Researcher: The target is a RidA family protein from an unclassified Pseudonocardia.

Target sequence: MERISVNPVTWSQPMGFDQAVVVSGAGRTVYCSGQTAMSADGAPLHDGDLPAQLATSLDNLEGVLVAAGTGLAGLVRLTVYATDVDALLEHYGVLAARLGAAGVAPATTVLGVTRLAVPGQLVELEGTAAM

Starting minibinder sequence: SKEEEAEVKGNLGIAQFLIRSMSKSVSKLLDQLVKAYKKHSGKADDVVDSLAKEIKAAHKKAREDGDEDAKERAQSLKKELAAYIKRQ

This is the structural model for those sequences.
């Protein structure tokens, strides 16, 4: 598999994401369901605590990717849904820390939504990986 | 730690984006940046604290007054902050 970072403009690279990611020769692609701060039994965690919810959502996303045979390093695409984009951006370091430690810069979108499906959830992560 | 280093670098990157876009989130983001830097470095932080304060002030003036010189100053000060942190 070949993975190519595409950045005709470079402003996003310090933020930890590429403008596009080209994948060729991948044998497998992983499309993840949205991940939020849910326990293994489906109970919502960290009510009102955006940075803790973001960290837990990243743990859950990583867990799904590992179960699929990859990890955060396999991410090619990430969409971040937040109920308060300003608060999410103020805590962006939580996301940057985990992706940076994994050495991955997925093509990323951050956008606001009115609410998420589970009451009390403030952030949801939708990932796609290739391997 | 590698994770702590990535947190500081990521916060520096998002700060540049937020300053260019005149975002109201810059002040709280810079507070998180300074906190992450102190956790990672353990070093004396008078320079980091001073530069962060100057960036906030220049950014506030840029946003409230539409002051293009203040916007350029905030961007320049952020570059100085990034350079200082890299040298440490």
């Amino acid at each position: 598999m070949e993975r190519i970072s595409v950045n005709p403009v470079t402003w996003s690279q310090p933020m930890g994401f590429d403008q596009a990611v080209v994948v060729s020769g991948a044998g497998r692609t992983v499309y993840c369901s949205g991940q939020t701060a849910m326990s293994a039994d489906g109970a919502p965690l960290h009510d009102g605590d955006l940075p803790a919810q973001l960290a837990t959502s990243l743990d859950n996303l990583e867990g799904v990717l590992v179960a699929a045979g990859t990890g955060l390093a396999g991410l090619v695409r990430l969409t971040v849904y937040a109920t308060d984009v300003d608060a999410l951006l103020e805590h962006y370091g939580v996301l940057a820390a985990r992706l940076g430690a994994a050495g991955v810069a997925p093509a990323t979108t951050v956008l606001g939504v009115t609410r998420l499906a589970v009451p009390g959830q403030l952030v949801e992560l939708e990932g796609t990986a290739a391997m | 730690s590698k994770e702590e280093e990535a947190e500081v670098k990521g916060n520096l990157g998002i700060a540049q984006f937020l300053i260019r876009s005149m975002s109201k989130s810059v002040s709280k983001l810079l507070d998180q940046l300074v906190k992450a830097y102190k956790k990672h470095s353990g070093k004396a932080d008078d320079v980091v604290d001073s530069l962060a304060k100057e960036i906030k002030a220049a950014h506030k003036k840029a946003r409230e007054d539409g002051d293009e010189d203040a916007k350029e100053r905030a961007q320049s000060l952020k570059k100085e902050l990034a350079a200082y942190i890299k040298r440490q």

Modeller: All structures and binding effects here are computational predictions, not experimental measurements.

Researcher: Were the binder to carry glutamine 32 to asparagine, how would it fare relative to the starting design?

Modeller: Likely far better. Gln32, in the binder's second helix, only grazes the target's Glu90 and His91, whereas Asn32 hydrogen-bonds to the backbone of Glu90. Shortening the side chain by one methylene appears to put the amide where that backbone can meet it. This mutant becomes the parent.

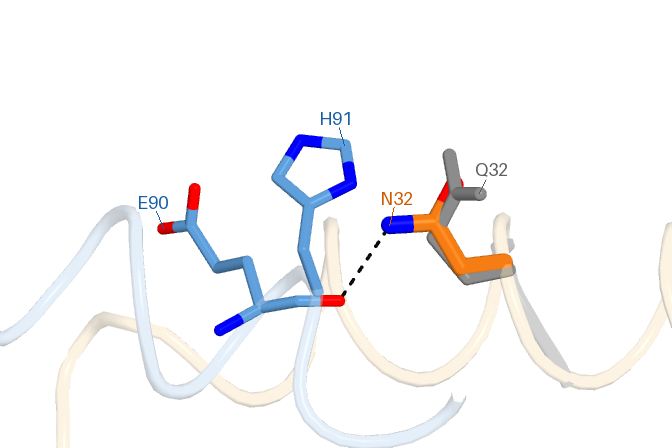
Glutamine 32 to asparagine beside target Glu90 and His91, with the old side chain gray, the new one orange and target residues blue. These views use one predicted model apiece and draw its polar contacts as dashes; the text counts only contacts that most of the models share.

Researcher: Before I put glutamate 4 to valine on the order sheet, does it hurt binding?

Modeller: Yes, predicted binding suffers. Neither residue at this position in the binder's first helix keeps a lasting contact with the target, so the contacts don't explain the loss. Valine's weaker preference for helices may contribute. Glu4 stays.

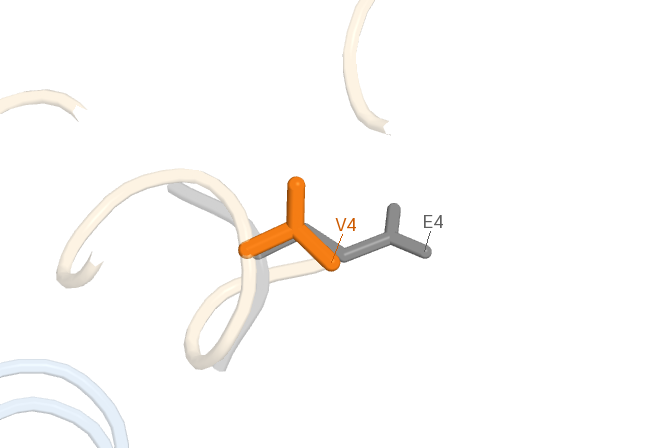
Glutamate 4 to valine, with no target residue near enough to draw.

Researcher: Could leucine 29 to arginine give the binder a tighter hold?

Modeller: No, a far looser hold is predicted. Leu29, in the binder's second helix, rests against the target's Glu90, and with arginine the binder has no reliable placement. A nearby glutamate might seem to invite a positive charge, but this spot probably needs compact, nonpolar packing. The parent keeps Leu29.

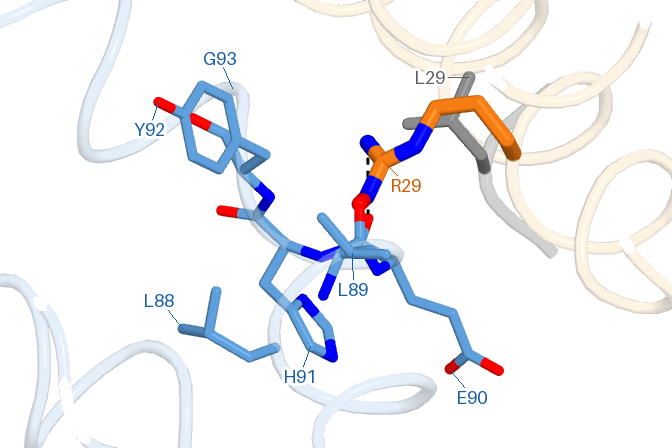
Leucine 29 to arginine, with target Leu89, Glu90, Tyr92 and their neighbours.

Researcher: How would leucine 29 to asparagine fare against the parent?

Modeller: Likely far worse. Leucine's packing against target Glu90 gives way to glancing contact with Leu89 and Glu90. The binder also loses the salt bridge from Lys24 to target Asp86 and the hydrogen bond from Ser25 to target Glu90. That suggests leucine's hydrophobic bulk helps seat this whole stretch, and it stays.

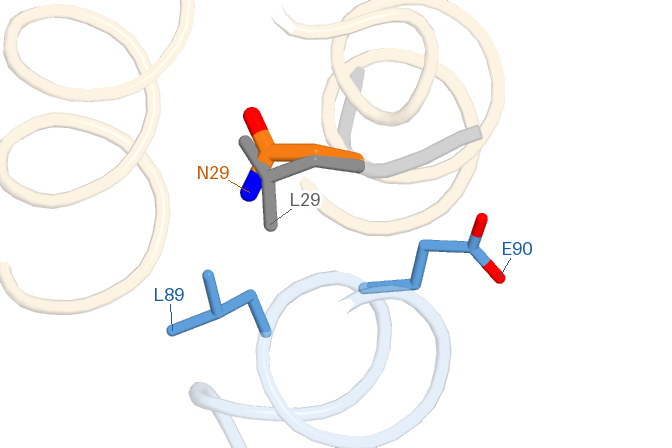
Leucine 29 to asparagine, with target Leu89 and Glu90.

Researcher: Before I order glutamate 3 to aspartate, does it hurt binding?

Modeller: Yes, binding is predicted to suffer badly. The binder's Glu3, early in the first helix, lies against target Ala97, while aspartate only skims Ala97 and Ala101. The charge is unchanged, so the shorter reach is a plausible cause. Glu3 is kept.

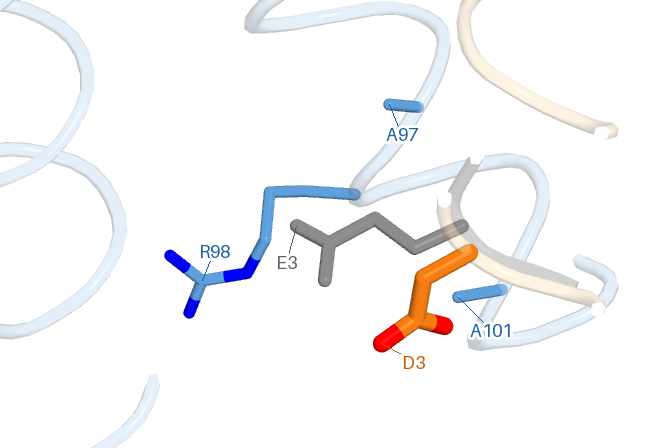
Glutamate 3 to aspartate, with target Ala97, Arg98 and Ala101.

Researcher: Could glutamate 3 to leucine tighten the hold?

Modeller: No, the modelled hold is much looser. Leucine still meets target Ala97, but other contacts go: binder Ala6 with target Gly100, binder Glu7 with Ala97, and the hydrogen bond from binder Ser25 to target Glu90. A branched, uncharged side chain may shift how the binder sits even while preserving the local contact. The parent is unchanged.

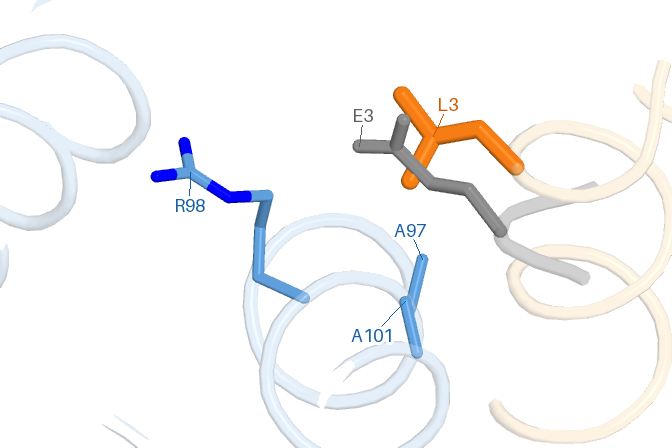
Glutamate 3 to leucine, with target Ala97, Arg98 and Ala101.

Researcher: Were the binder to carry serine 25 to tyrosine, how would it compare?

Modeller: Likely far worse than the parent. Ser25, in the binder's second helix, sits against target Glu90 and hydrogen-bonds to it. The mutant has no dependable bound arrangement. Tyrosine also has a hydroxyl, but carries it on a large ring that probably cannot fit here. Ser25 stays.

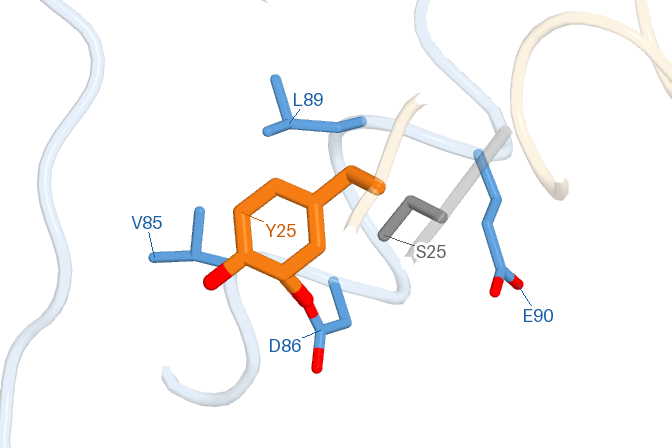
Serine 25 to tyrosine, with target Val85, Asp86, Leu89 and Glu90.

Researcher: Before leucine 18 to phenylalanine goes on the order sheet, does it hurt binding?

Modeller: Yes, predicted binding drops sharply. Leu18, in the binder's first helix, touches target Leu89, and phenylalanine reaches Glu90 as well. However, binder Ala6 loses target Ala97 and Gly100, and binder Lys24 loses its salt bridge to target Asp86. The ring may act as a wedge, gaining local contact at the expense of the wider fit. Leu18 is kept.

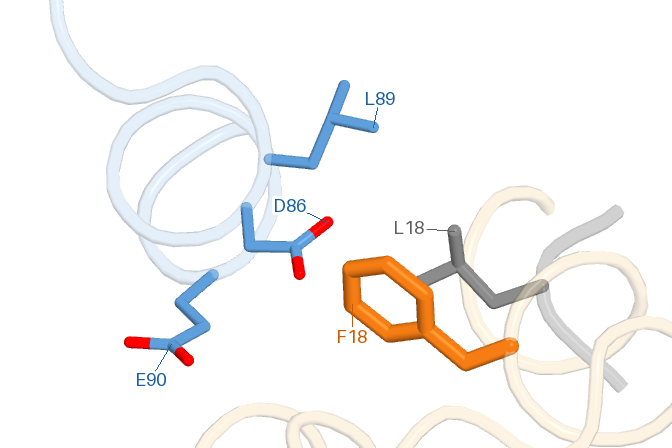
Leucine 18 to phenylalanine, with target Asp86, Leu89 and Glu90.

Researcher: Could leucine 29 to lysine give a tighter hold?

Modeller: No, expect a far looser one. Where the parent's leucine leans on target Glu90, the lysine mutant cannot be placed with any certainty. Arginine, asparagine and lysine all bring polar ends to this position, which strengthens the inference that it needs a hydrophobic side chain. Leu29 remains.

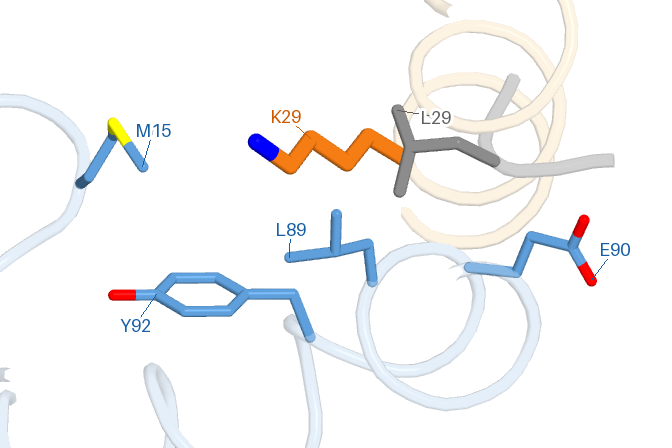
Leucine 29 to lysine, overlaid on the parent's pose, with target Met15, Leu89, Glu90 and Tyr92.

Researcher: How would a binder with lysine 28 to arginine fare?

Modeller: Likely on par with the parent. Both side chains lie against target Glu90 from the binder's second helix. Each offers a long stem and a positive tip, so they appear interchangeable beside this acidic residue. The parent keeps Lys28.

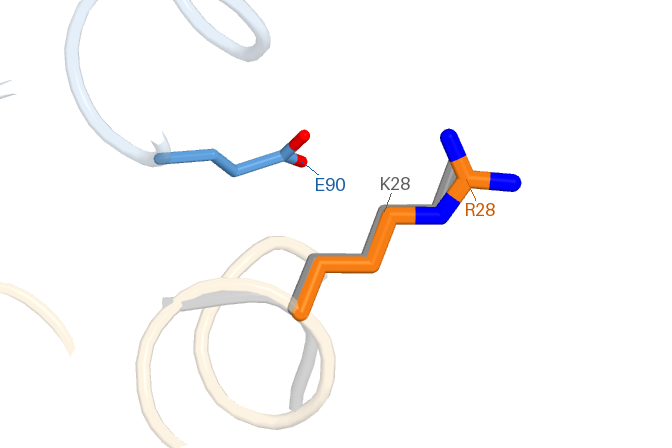
Lysine 28 to arginine, with target Glu90.

Researcher: Before I order lysine 24 to glutamate, does it hurt binding?

Modeller: Yes, the predicted loss is large. Lys24, in the loop between the binder's first and second helices, forms a salt bridge with target Asp86. Glutamate makes no persistent contact, and binder Phe17 also loses touch with target Trp11. Reversing the charge presumably turns attraction into repulsion. Lys24 stays.

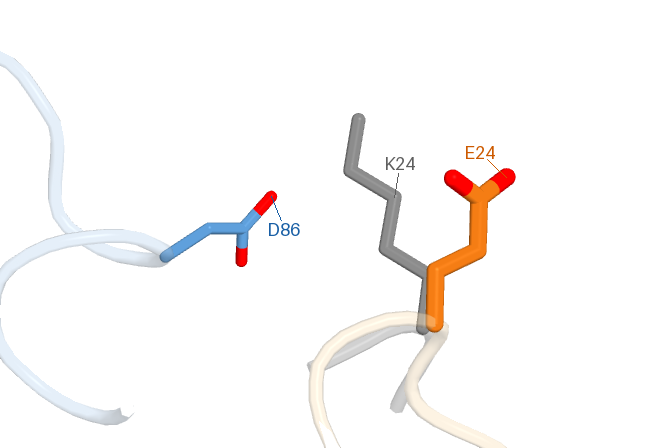
Lysine 24 to glutamate, with target Asp86.

Researcher: Could isoleucine 14 to methionine give a tighter hold?

Modeller: Yes, a tighter hold is predicted. Ile14, in the binder's first helix, nestles against target Met15 and Tyr92. Methionine keeps those contacts and adds target Leu89. Its longer, unbranched chain probably follows this hydrophobic patch more closely. This mutant becomes the parent, carrying Met14 along with Asn32.

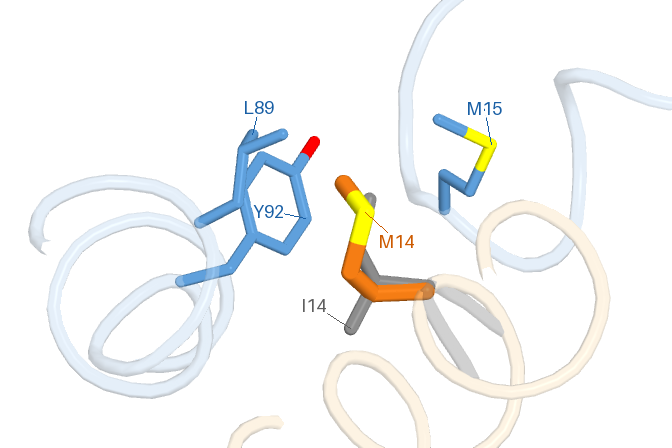
Isoleucine 14 to methionine, with target Met15, Leu89 and Tyr92.

Researcher: Were the binder to carry asparagine 11 to leucine, how would it fare against this parent?

Modeller: Likely far worse. Asn11, in the binder's first helix, hydrogen-bonds to the backbone of target Gly93, and the mutant settles into no trustworthy pose. Leucine is similar in size but its side chain cannot hydrogen-bond, so the amide is probably an important anchor. Asn11 is kept.

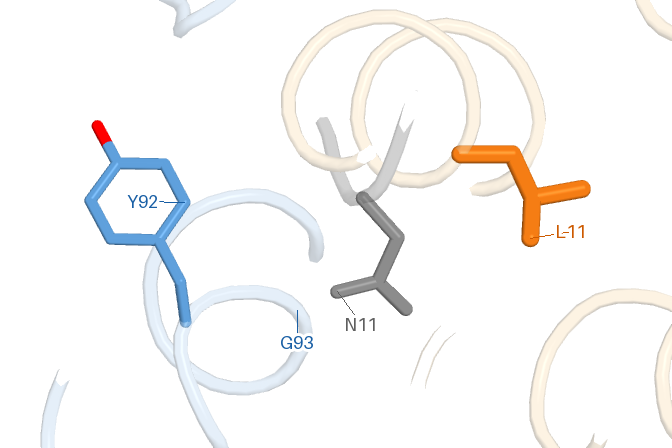
Asparagine 11 to leucine, overlaid on the parent's pose, with target Tyr92 and Gly93.

Researcher: Before I add lysine 2 to valine to the order, does it hurt binding?

Modeller: No, it is predicted to be essentially neutral. At the start of the binder's first helix, valine touches target Ala101 just as lysine does. Contact with alanine's methyl group seems to need neither length nor charge. With no gain, Lys2 stays.

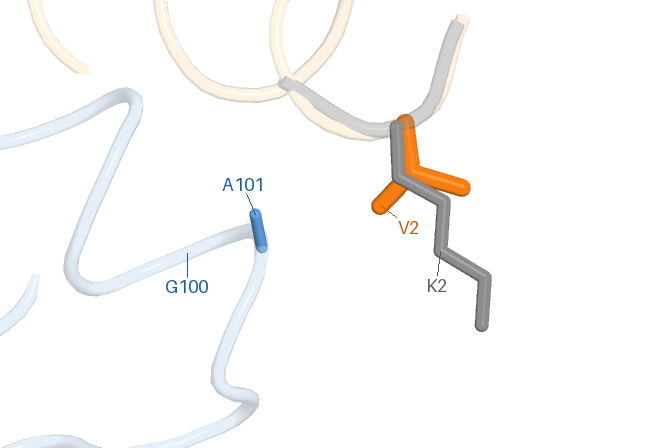
Lysine 2 to valine, with target Gly100 and Ala101.

Researcher: Could serine 21 to asparagine tighten the hold?

Modeller: No, the computed hold stays similar. Neither residue, late in the binder's first helix, engages the target consistently. The hydrogen bond from binder Ser25 to target Glu90 disappears, which suggests that losing this bond alone need not be costly. The parent keeps Ser21.

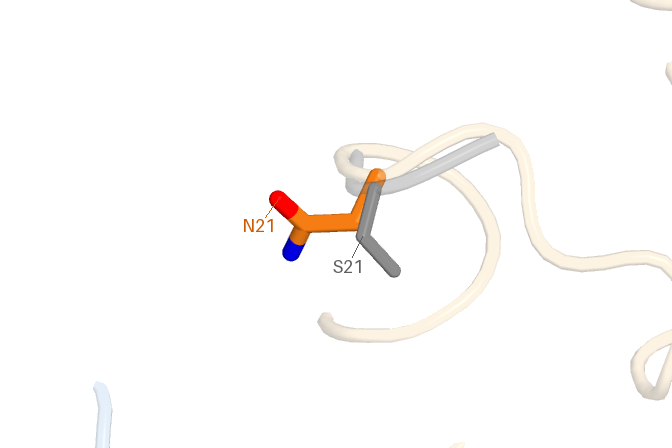
Serine 21 to asparagine, with no target residue near enough to draw.

Researcher: How would methionine 14 to phenylalanine fare relative to the parent?

Modeller: Likely far worse. The binder's Met14 fits against target Met15, Leu89 and Tyr92, whereas phenylalanine leaves the binding mode uncertain. Isoleucine and methionine are both accommodated, so the broad, rigid ring is probably a poor shape for this patch despite being hydrophobic. Met14 stays.

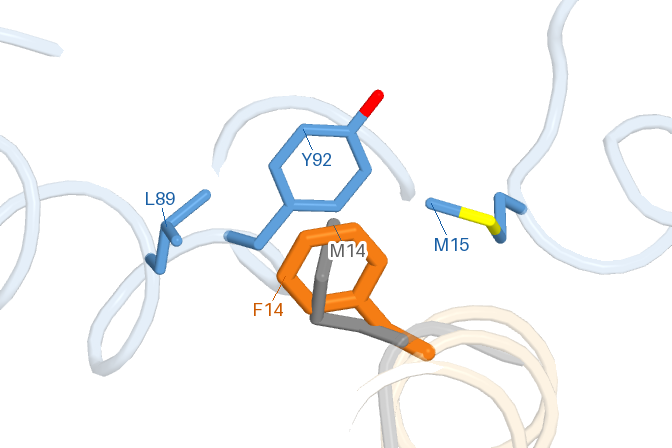
Methionine 14 to phenylalanine, with target Met15, Leu89 and Tyr92.

Researcher: Before I order glutamate 3 to arginine, does it hurt binding?

Modeller: Yes, binding is expected to suffer. Arginine keeps glutamate's contact with target Ala97 and adds one with target Arg98, but that brings positive charges close together. Their repulsion plausibly outweighs the added packing. Glu3 is kept.

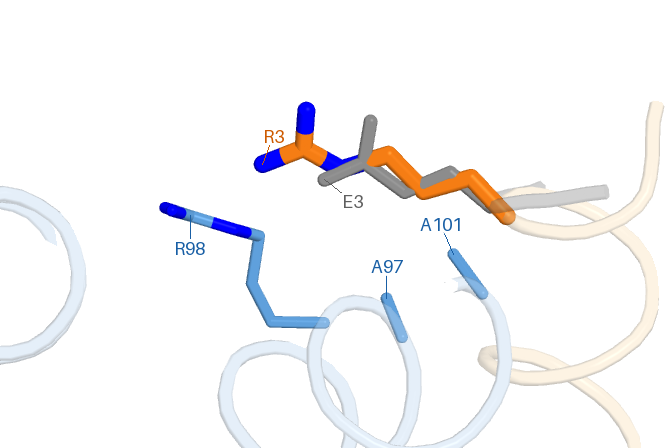
Glutamate 3 to arginine, with target Ala97, Arg98 and Ala101.

Researcher: Which design comes out best overall?

Modeller: The one with the substitutions glutamine 32 to asparagine and isoleucine 14 to methionine. It is predicted to bind far better than the starting design, and its interface is modelled with confidence.

Its sequence is: SKEEEAEVKGNLGMAQFLIRSMSKSVSKLLDNLVKAYKKHSGKADDVVDSLAKEIKAAHKKAREDGDEDAKERAQSLKKELAAYIKRQ

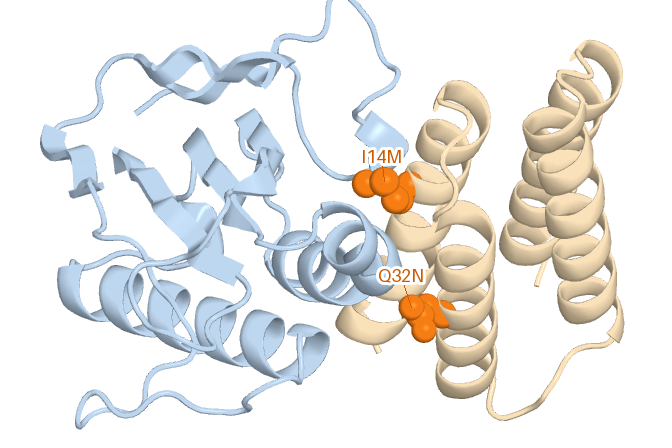
The whole final complex, with the target pale blue, the binder pale orange and the changed side chains, Met14 and Asn32, as orange spheres.

Researcher: What does this target want from a binder?

Modeller: The predictions favor closely fitted side chains along the target's helical surface from Asp86 to Ala101, and against its Trp11 and Met15. On the binder's first helix, that means a flexible hydrophobic residue at position 14, with methionine the best of those tried, and an amide at 11 for the backbone of target Gly93. Leucine suits position 18, and glutamate suits position 3, apparently for both its length and its charge. The binder's Ala6, Glu7 and Phe17 add packing, though no mutant tests them directly.

Around the target's acidic Asp86 and Glu90, the favored binder has a positive charge at 24, a small residue such as serine at 25, lysine or arginine at 28, leucine at 29, and asparagine at 32 to meet the Glu90 backbone. Binder positions 2 and 21 tolerate the substitutions tried, without gain.

The predictions argue against aromatic rings at binder positions 14, 18 and 25, polar or positively charged residues at 29, and charge reversal at 3 or 24. They also disfavor aspartate or leucine at 3, leucine at 11, and valine at 4, even though that position has no lasting target contact. An added contact seems to help only when its chemistry suits the target and the rest of the interface stays in place.